Q: Which surface does this 82-residue minibinder cover on its target, a PB1 domain-containing protein from Heteroscleromorpha?

Target sequence: MSLIVKASLYGNWGRPEPLETRRFSIDQEVATSFTYLTQKLAQVFSNLEADKIIVTYADADGDKVTISTDDELTEALSQFDGTIFRIAIKSKLIANYYA

Starting binder: SNQFAGLSPSERRAKRRRLRKLKKRYLPRKKKRRAKWQRKLARARAGGGRGAAEAAEQAQNMVNILNVVIRKTQRDIVALAQ

Predicted starting complex, target first:
């Protein structure tokens, strides 16, 4: 049984629409590993580095909540509704491009 | 290296607080949520019709994910208790 993830990549310019959206699956046995999630994201999105990815999800109140650890990922997974796990991502490299 | 080596008093207190939260708050909450979805699964299987199949699939998926989440929480408890 697999976790189905829908990830939307956003730019640094405050645009409301994602640059790219991809759907993929994660083996349930590794679904609580943040490192595995970011590695998978770097494989799926061609220009991302795993350690430079910022991950957020929308909680039940509609608030954006950051995931940066296994514990935060585990909590997000415990609360979603069992269909598609939806996350928003950004690259830290894009954020630092003009620095 | 031994998990107790090099820990300050404040680090030991933080570790104990984390362990207590996992045991007393996080694990029971996740188990309650799994039980809720297990009941939803049973009701969907007992019903029938088109909506029942979708509800059963959703509930089964949630139970499966919560089993993984609970197992990870249990492993964290064991690791912190050492």
């Amino acid at each position: 049984m697999s976790l189905i993830v829908k990830a939307s990549l956003y730019g640094n310019w405050g645009r409301p629409e994602p640059l790219e959206t991809r759907r993929f699956s994660i083996d349930q046995e590794v679904a609580t590993s943040f490192t595995y999630l970011t590695q998978k994201l770097a494989q799926v999105f061609s220009n991302l580095e795993a350690d430079k990815i910022i991950v957020t999800y929308a909680d039940a109140d509609g608030d954006k909540v950051t995931i940066s650890t296994d514990d935060e990922l585990t909590e997000a997974l415990s609360q979603f509704d069992g269909t598609i796990f939806r996350i928003a991502i950004k690259s830290k490299l894009i954020a630092n491009y003009y620095a | 290296s031994n998990q107790f080596a090099g820990l300050s008093p404040s680090e030991r207190r933080a570790k104990r607080r984390r362990l207590r939260k996992l045991k007393k708050r996080y694990l029971p909450r996740k188990k309650k949520r799994r039980a809720k979805w297990q009941r939803k699964l049973a009701r969907a299987r007992a019903g029938g019709g088109r909506g029942a199949a979708e509800a059963a699939e959703q509930a089964q998926n949630m139970v499966n994910i919560l089993n993984v989440v609970i197992r990870k929480t249990q492993r964290d408890i064991v690791a912190l208790a050492q």

A: Two binder helices lie against the target's helix from Asp70 to Gln79 and the following loop, Phe80 to Thr83, and also reach its Leu3 and Gln28. The patch mixes acidic and nonpolar side chains. Every structure and outcome here is computed, with no laboratory measurement.

Q: Each step is compared with the template, the best design so far. Does the mutation Q38M gain or lose affinity?

A: Neither, by prediction. Position 38, in the binder's first helix, makes no lasting target contact as glutamine or methionine. The template stays.

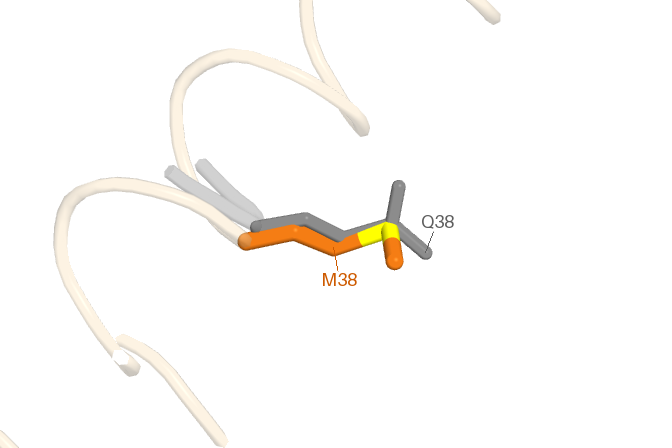
Q38M, with no target residue near enough to draw; close-ups show old side chains in gray, new ones in orange and target residues in blue. In every panel, a dashed line is a polar contact in that particular model; some don't hold up in repeat predictions, and the text doesn't count them.

Q: Would A35Q be preferred over the template?

A: No, the two are predicted to bind alike. Neither alanine nor the longer glutamine engages the target from this first-helix position.

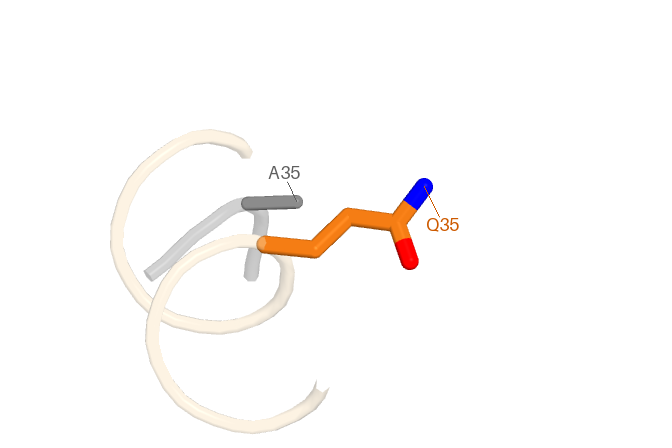
A35Q, with no target residue close by.

Q: How does R33S rate?

A: Very harmful, by prediction. Arg33, in the first helix, hydrogen-bonds to the backbone of the target's Ser78 and Gln79 and rests against Gln79. With serine, no reliable bound arrangement emerges. Arginine suits the exposed carbonyls at a helix end, and serine is probably too short to reach them.

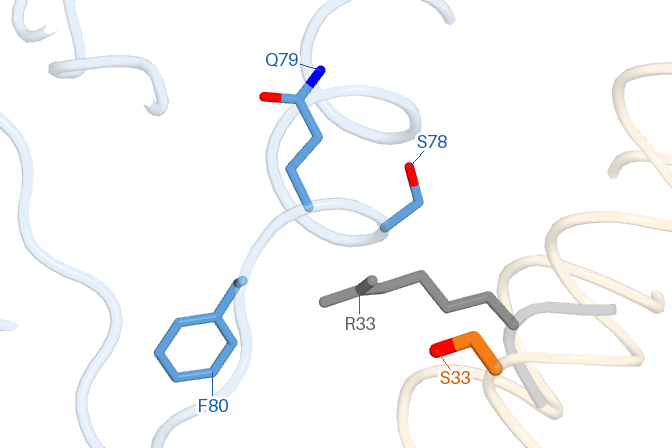
R33S with the target's Ser78, Gln79 and Phe80.

Q: Is D76Q expected to enhance or reduce affinity?

A: It is expected to reduce it greatly. Asp76, in the binder's second helix, sits near the target's Asp71, so removing its charge might seem helpful. Yet the glutamine variant cannot be placed on the target with confidence, which the contacts do not explain.

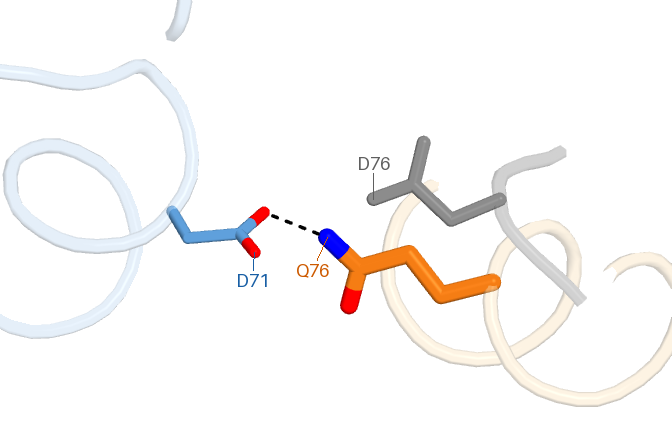
D76Q with the target's Asp71.

Q: Does Y26D improve binding?

A: Yes, predicted binding improves greatly, and this becomes the template. Tyr26, in the first helix, has no steady contact, while aspartate lies near the like charge of the target's Glu75. The benefit may be indirect: the binder's Lys23 takes over from Arg18 in a salt bridge to the target's Asp71, and its Arg33 gains a hydrogen bond to the target's Phe80 backbone.

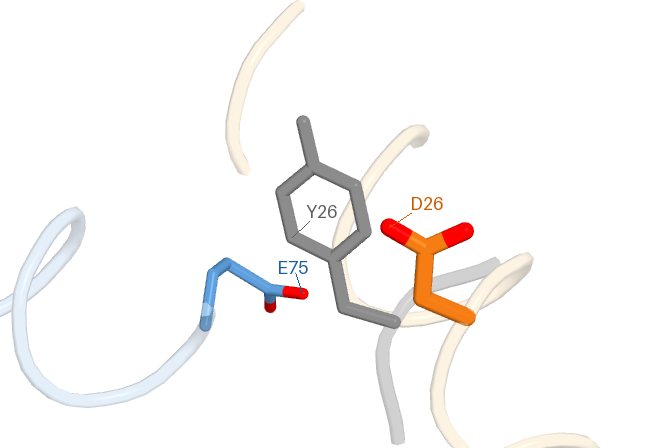
Y26D with the target's Glu75.

Q: Which way does binding move with K72N?

A: Sharply downward in the prediction. Lys72, in the second helix, lies against the target's Thr32, Asp70 and Thr74 and forms a salt bridge with Asp71. Asparagine leaves no trustworthy model of the complex, plausibly because it lacks both the reach and the charge.

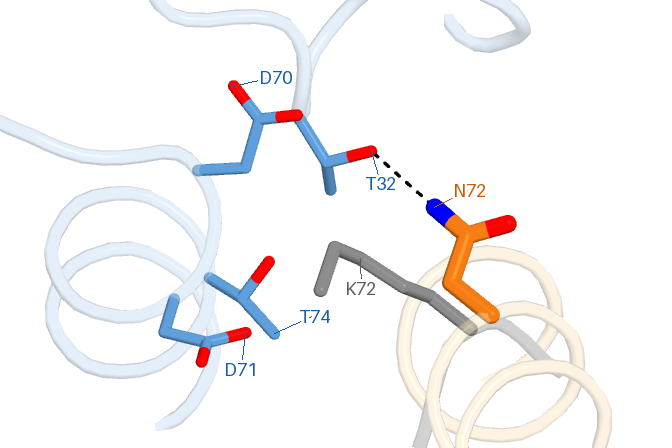
K72N with the target's Thr32, Asp70, Asp71 and Thr74.

Q: Does K72T gain or lose affinity?

A: It loses predicted affinity. Threonine touches and hydrogen-bonds to the target's Thr32 but gives up the salt bridge and the packing on Asp70 and Thr74. Both substitutions suggest that this acidic spot favors a long, positive side chain, and Lys72 stays.

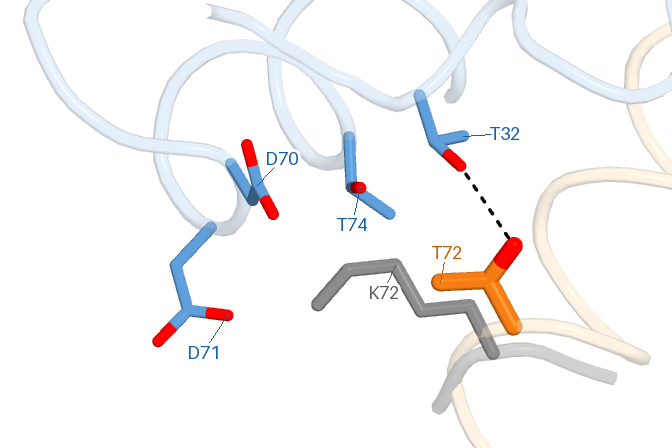
K72T with the target's Thr32, Asp70, Asp71 and Thr74.

Q: Would K36I be preferred?

A: No, neither is predicted to bind better. Lys36, in the first helix, pairs with the target's Asp81, while isoleucine makes no lasting contact. Elsewhere, the binder's Met62 picks up the target's Gly82, and its Val69 leaves the target's Leu77. That salt bridge appears dispensable.

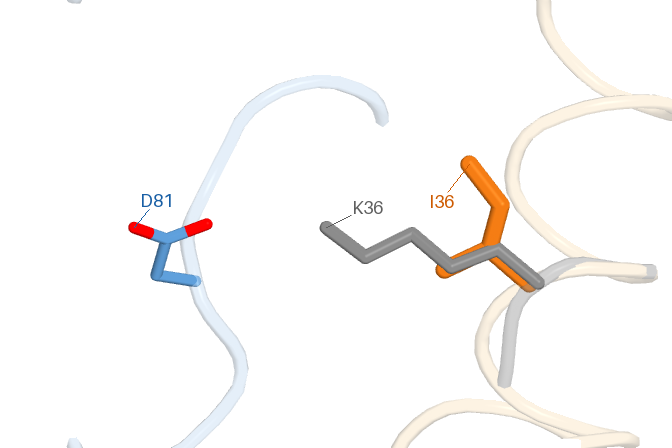
K36I with the target's Asp81.

Q: How would you rate Q3H?

A: Most likely neutral, by prediction. Gln3, in a loop at the binder's start, hydrogen-bonds to the target's Asp71, which histidine only grazes. A bond from a chain end, often flexible, may be worth little.

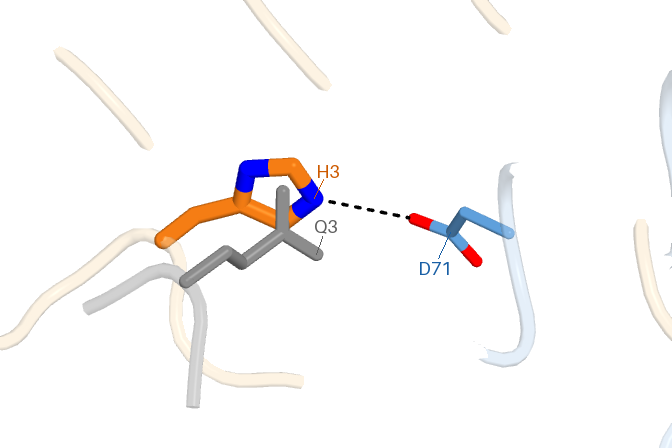
Q3H with the target's Asp71.

Q: Should D76F enhance or reduce affinity?

A: It is expected to do neither, and Asp76 stays. Phenylalanine replaces the like-charge pairing with packing against the target's Asp71. The binder's Lys72 moves its salt bridge from Asp71 to Asp70, and its Lys23 gains one with the target's Glu75. A negative charge is apparently not required here, though glutamine's poor showing on the earlier template remains unexplained.

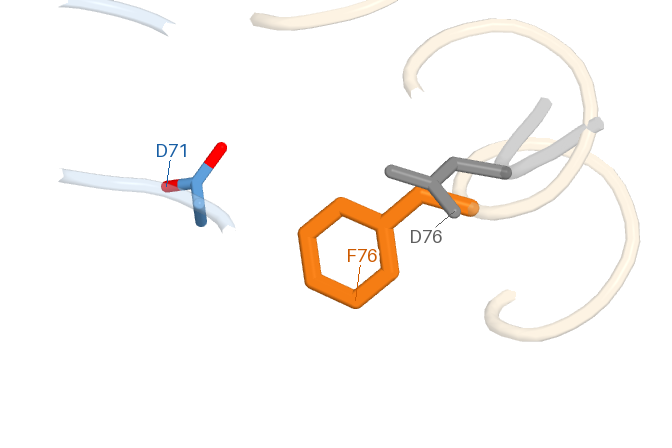
D76F with the target's Asp71.

Q: Is binding improved by Q58R?

A: No, predicted binding is on a par. Gln58, in the second helix, rests on the target's Thr83. Arginine keeps that contact and adds a hydrogen bond to the target's Asp81 backbone, without evident benefit.

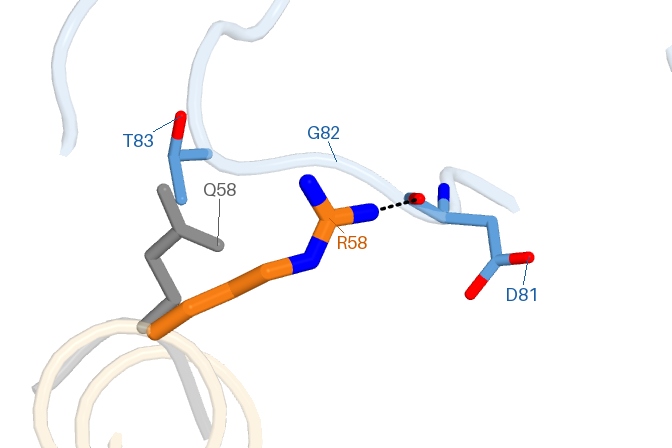
Q58R with the target's Asp81, Gly82 and Thr83.

Q: In which direction does Q3N move binding?

A: It stays flat in the prediction. The shorter asparagine loses the hydrogen bond to the target's Asp71, while the binder's Gln58 gains one to the target's Asp81 backbone. As with histidine, Gln3's bond seems expendable.

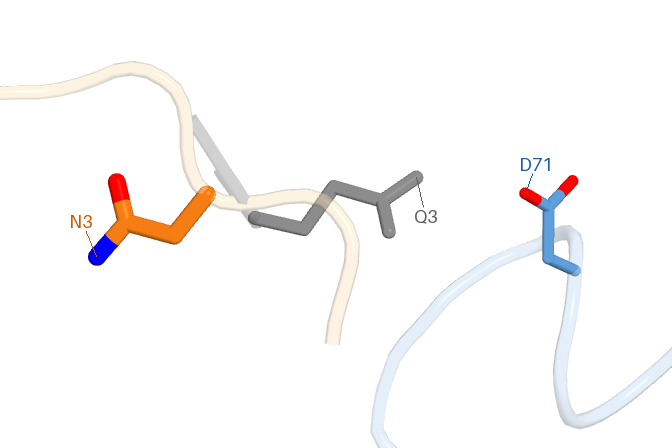
Q3N with the target's Asp71.

Q: Is affinity gained or lost with M62A?

A: A large gain is predicted, making this the new template. Met62, in the second helix, leans on the target's Phe80, whereas alanine only brushes Phe80, Asp81 and Gly82. The binder's Gln58 now hydrogen-bonds to the Asp81 backbone and touches Gly82, and its Asn61 bonds to the Gly82 backbone. Removing bulk probably lets the helix settle against this loop. That seems to outweigh the loss of the binder's Lys30 salt bridge to Glu75 and its Arg33 links to Phe80 and Asp81.

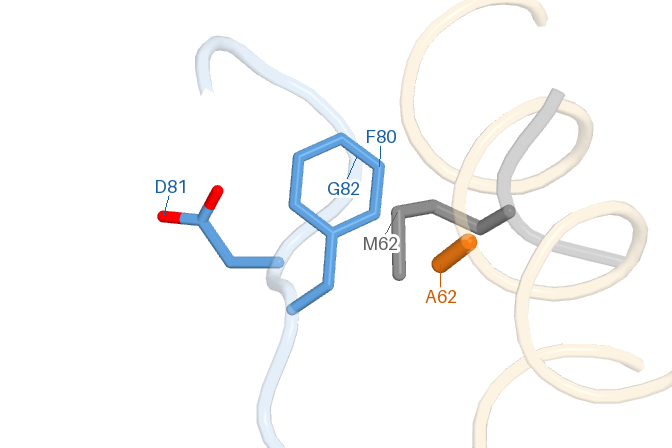
M62A with the target's Phe80, Asp81 and Gly82.

Q: Would V69L be preferred to that template?

A: No, the template is predicted to bind far better. Val69, in the second helix, nestles against the target's Thr74, Leu77 and Ser78. Leucine touches the same residues, but the binder's Lys72 loses contact with Thr74. The larger side chain may push the helices apart.

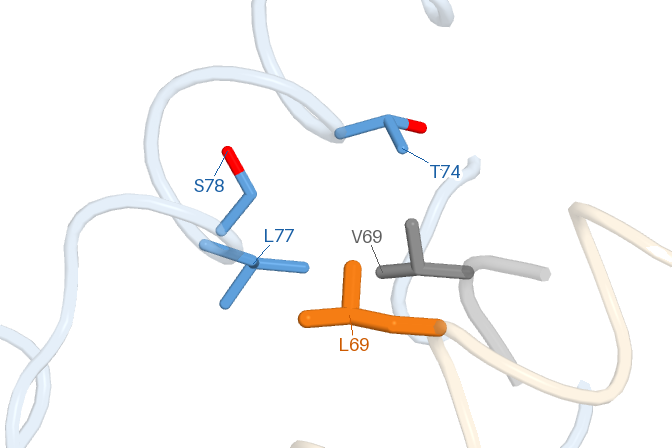
V69L with the target's Thr74, Leu77 and Ser78.

Q: How does L66F rate?

A: Harmful, by prediction. Leucine and phenylalanine both lie against the target's Ser78 from the second helix, but with the ring present, the binder's Val69 no longer does. Extra bulk probably disturbs a close fit.

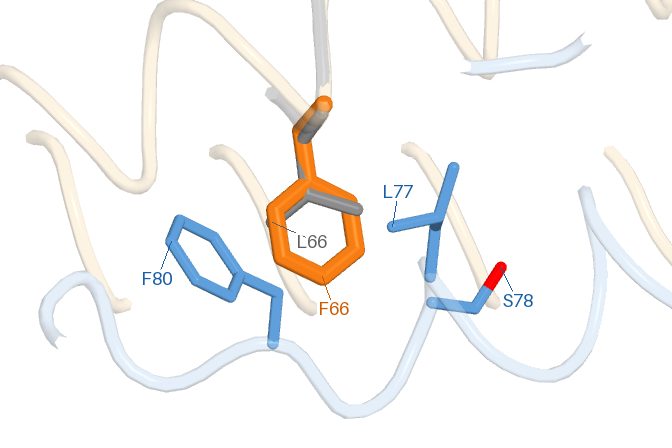
L66F with the target's Leu77, Ser78 and Phe80.

Q: Is V63I expected to enhance or reduce affinity?

A: Neither effect is expected. Position 63 is also in the second helix, but neither valine nor isoleucine engages the target, which may be why added bulk is tolerated.

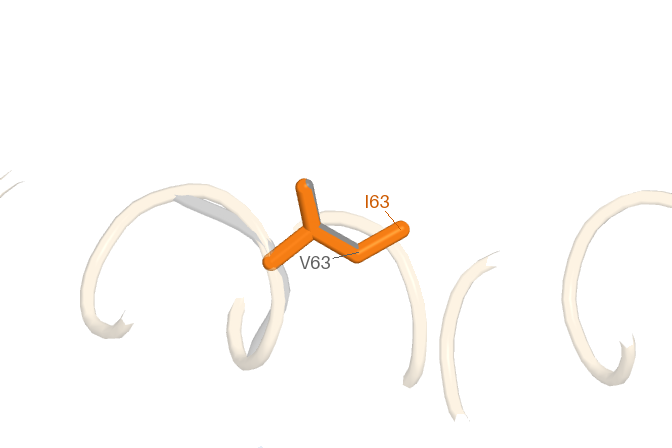
V63I, with no target residue within drawing range.

Q: Does N2S improve binding?

A: No, predicted binding is about level. In the binder's opening loop, neither asparagine nor serine holds a contact with the target.

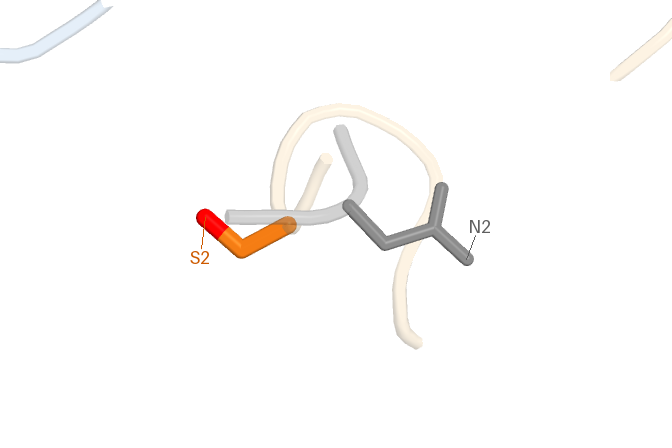
N2S, with no target residue nearby.

Q: Which design comes out best overall?

A: The one carrying Y26D and M62A. It is predicted to bind far better than the start, with a confidently modelled interface.

Final binder: SNQFAGLSPSERRAKRRRLRKLKKRDLPRKKKRRAKWQRKLARARAGGGRGAAEAAEQAQNAVNILNVVIRKTQRDIVALAQ

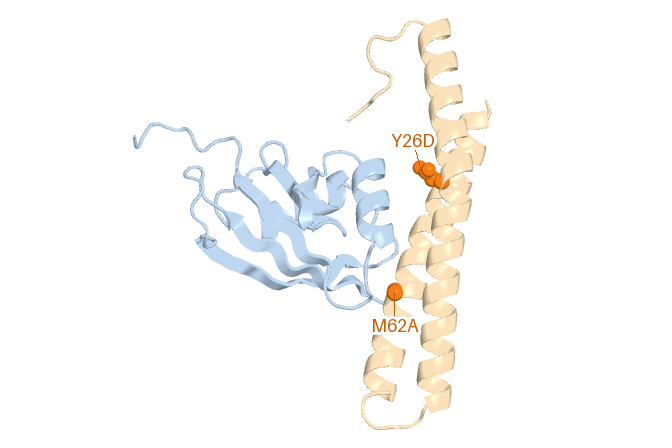
The final complex, with the target pale blue, the binder pale orange and the side chains that differ from the start as orange spheres.

Q: What does this target want from a binder?

A: The predictions favor a closely fitting second helix with modest nonpolar side chains. The binder's Val69 sits on the target's Thr74, Leu77 and Ser78, and its Leu66 on Ser78. Its Ile65 covers Leu3, Gln28, Leu77 and Phe80, and its Val68 meets Gln28, though neither position was varied. A small residue at binder position 62 is favored, apparently letting Gln58 and Asn61 hydrogen-bond to the target's loop backbone.

The target's acidic Asp71 suits long, positive partners, here Lys72 and Lys23. Aspartate is favored over tyrosine at binder position 26, probably indirectly. Arg33 matters in the starting design, although it is not among the final contacts.

The predictions argue against extra bulk at binder positions 66 and 69, short neutral replacements for Lys72, serine at 33 and glutamine at 76. They also caution against judging contacts singly, since a like-charge pairing can accompany a large gain and a lost salt bridge can cost nothing.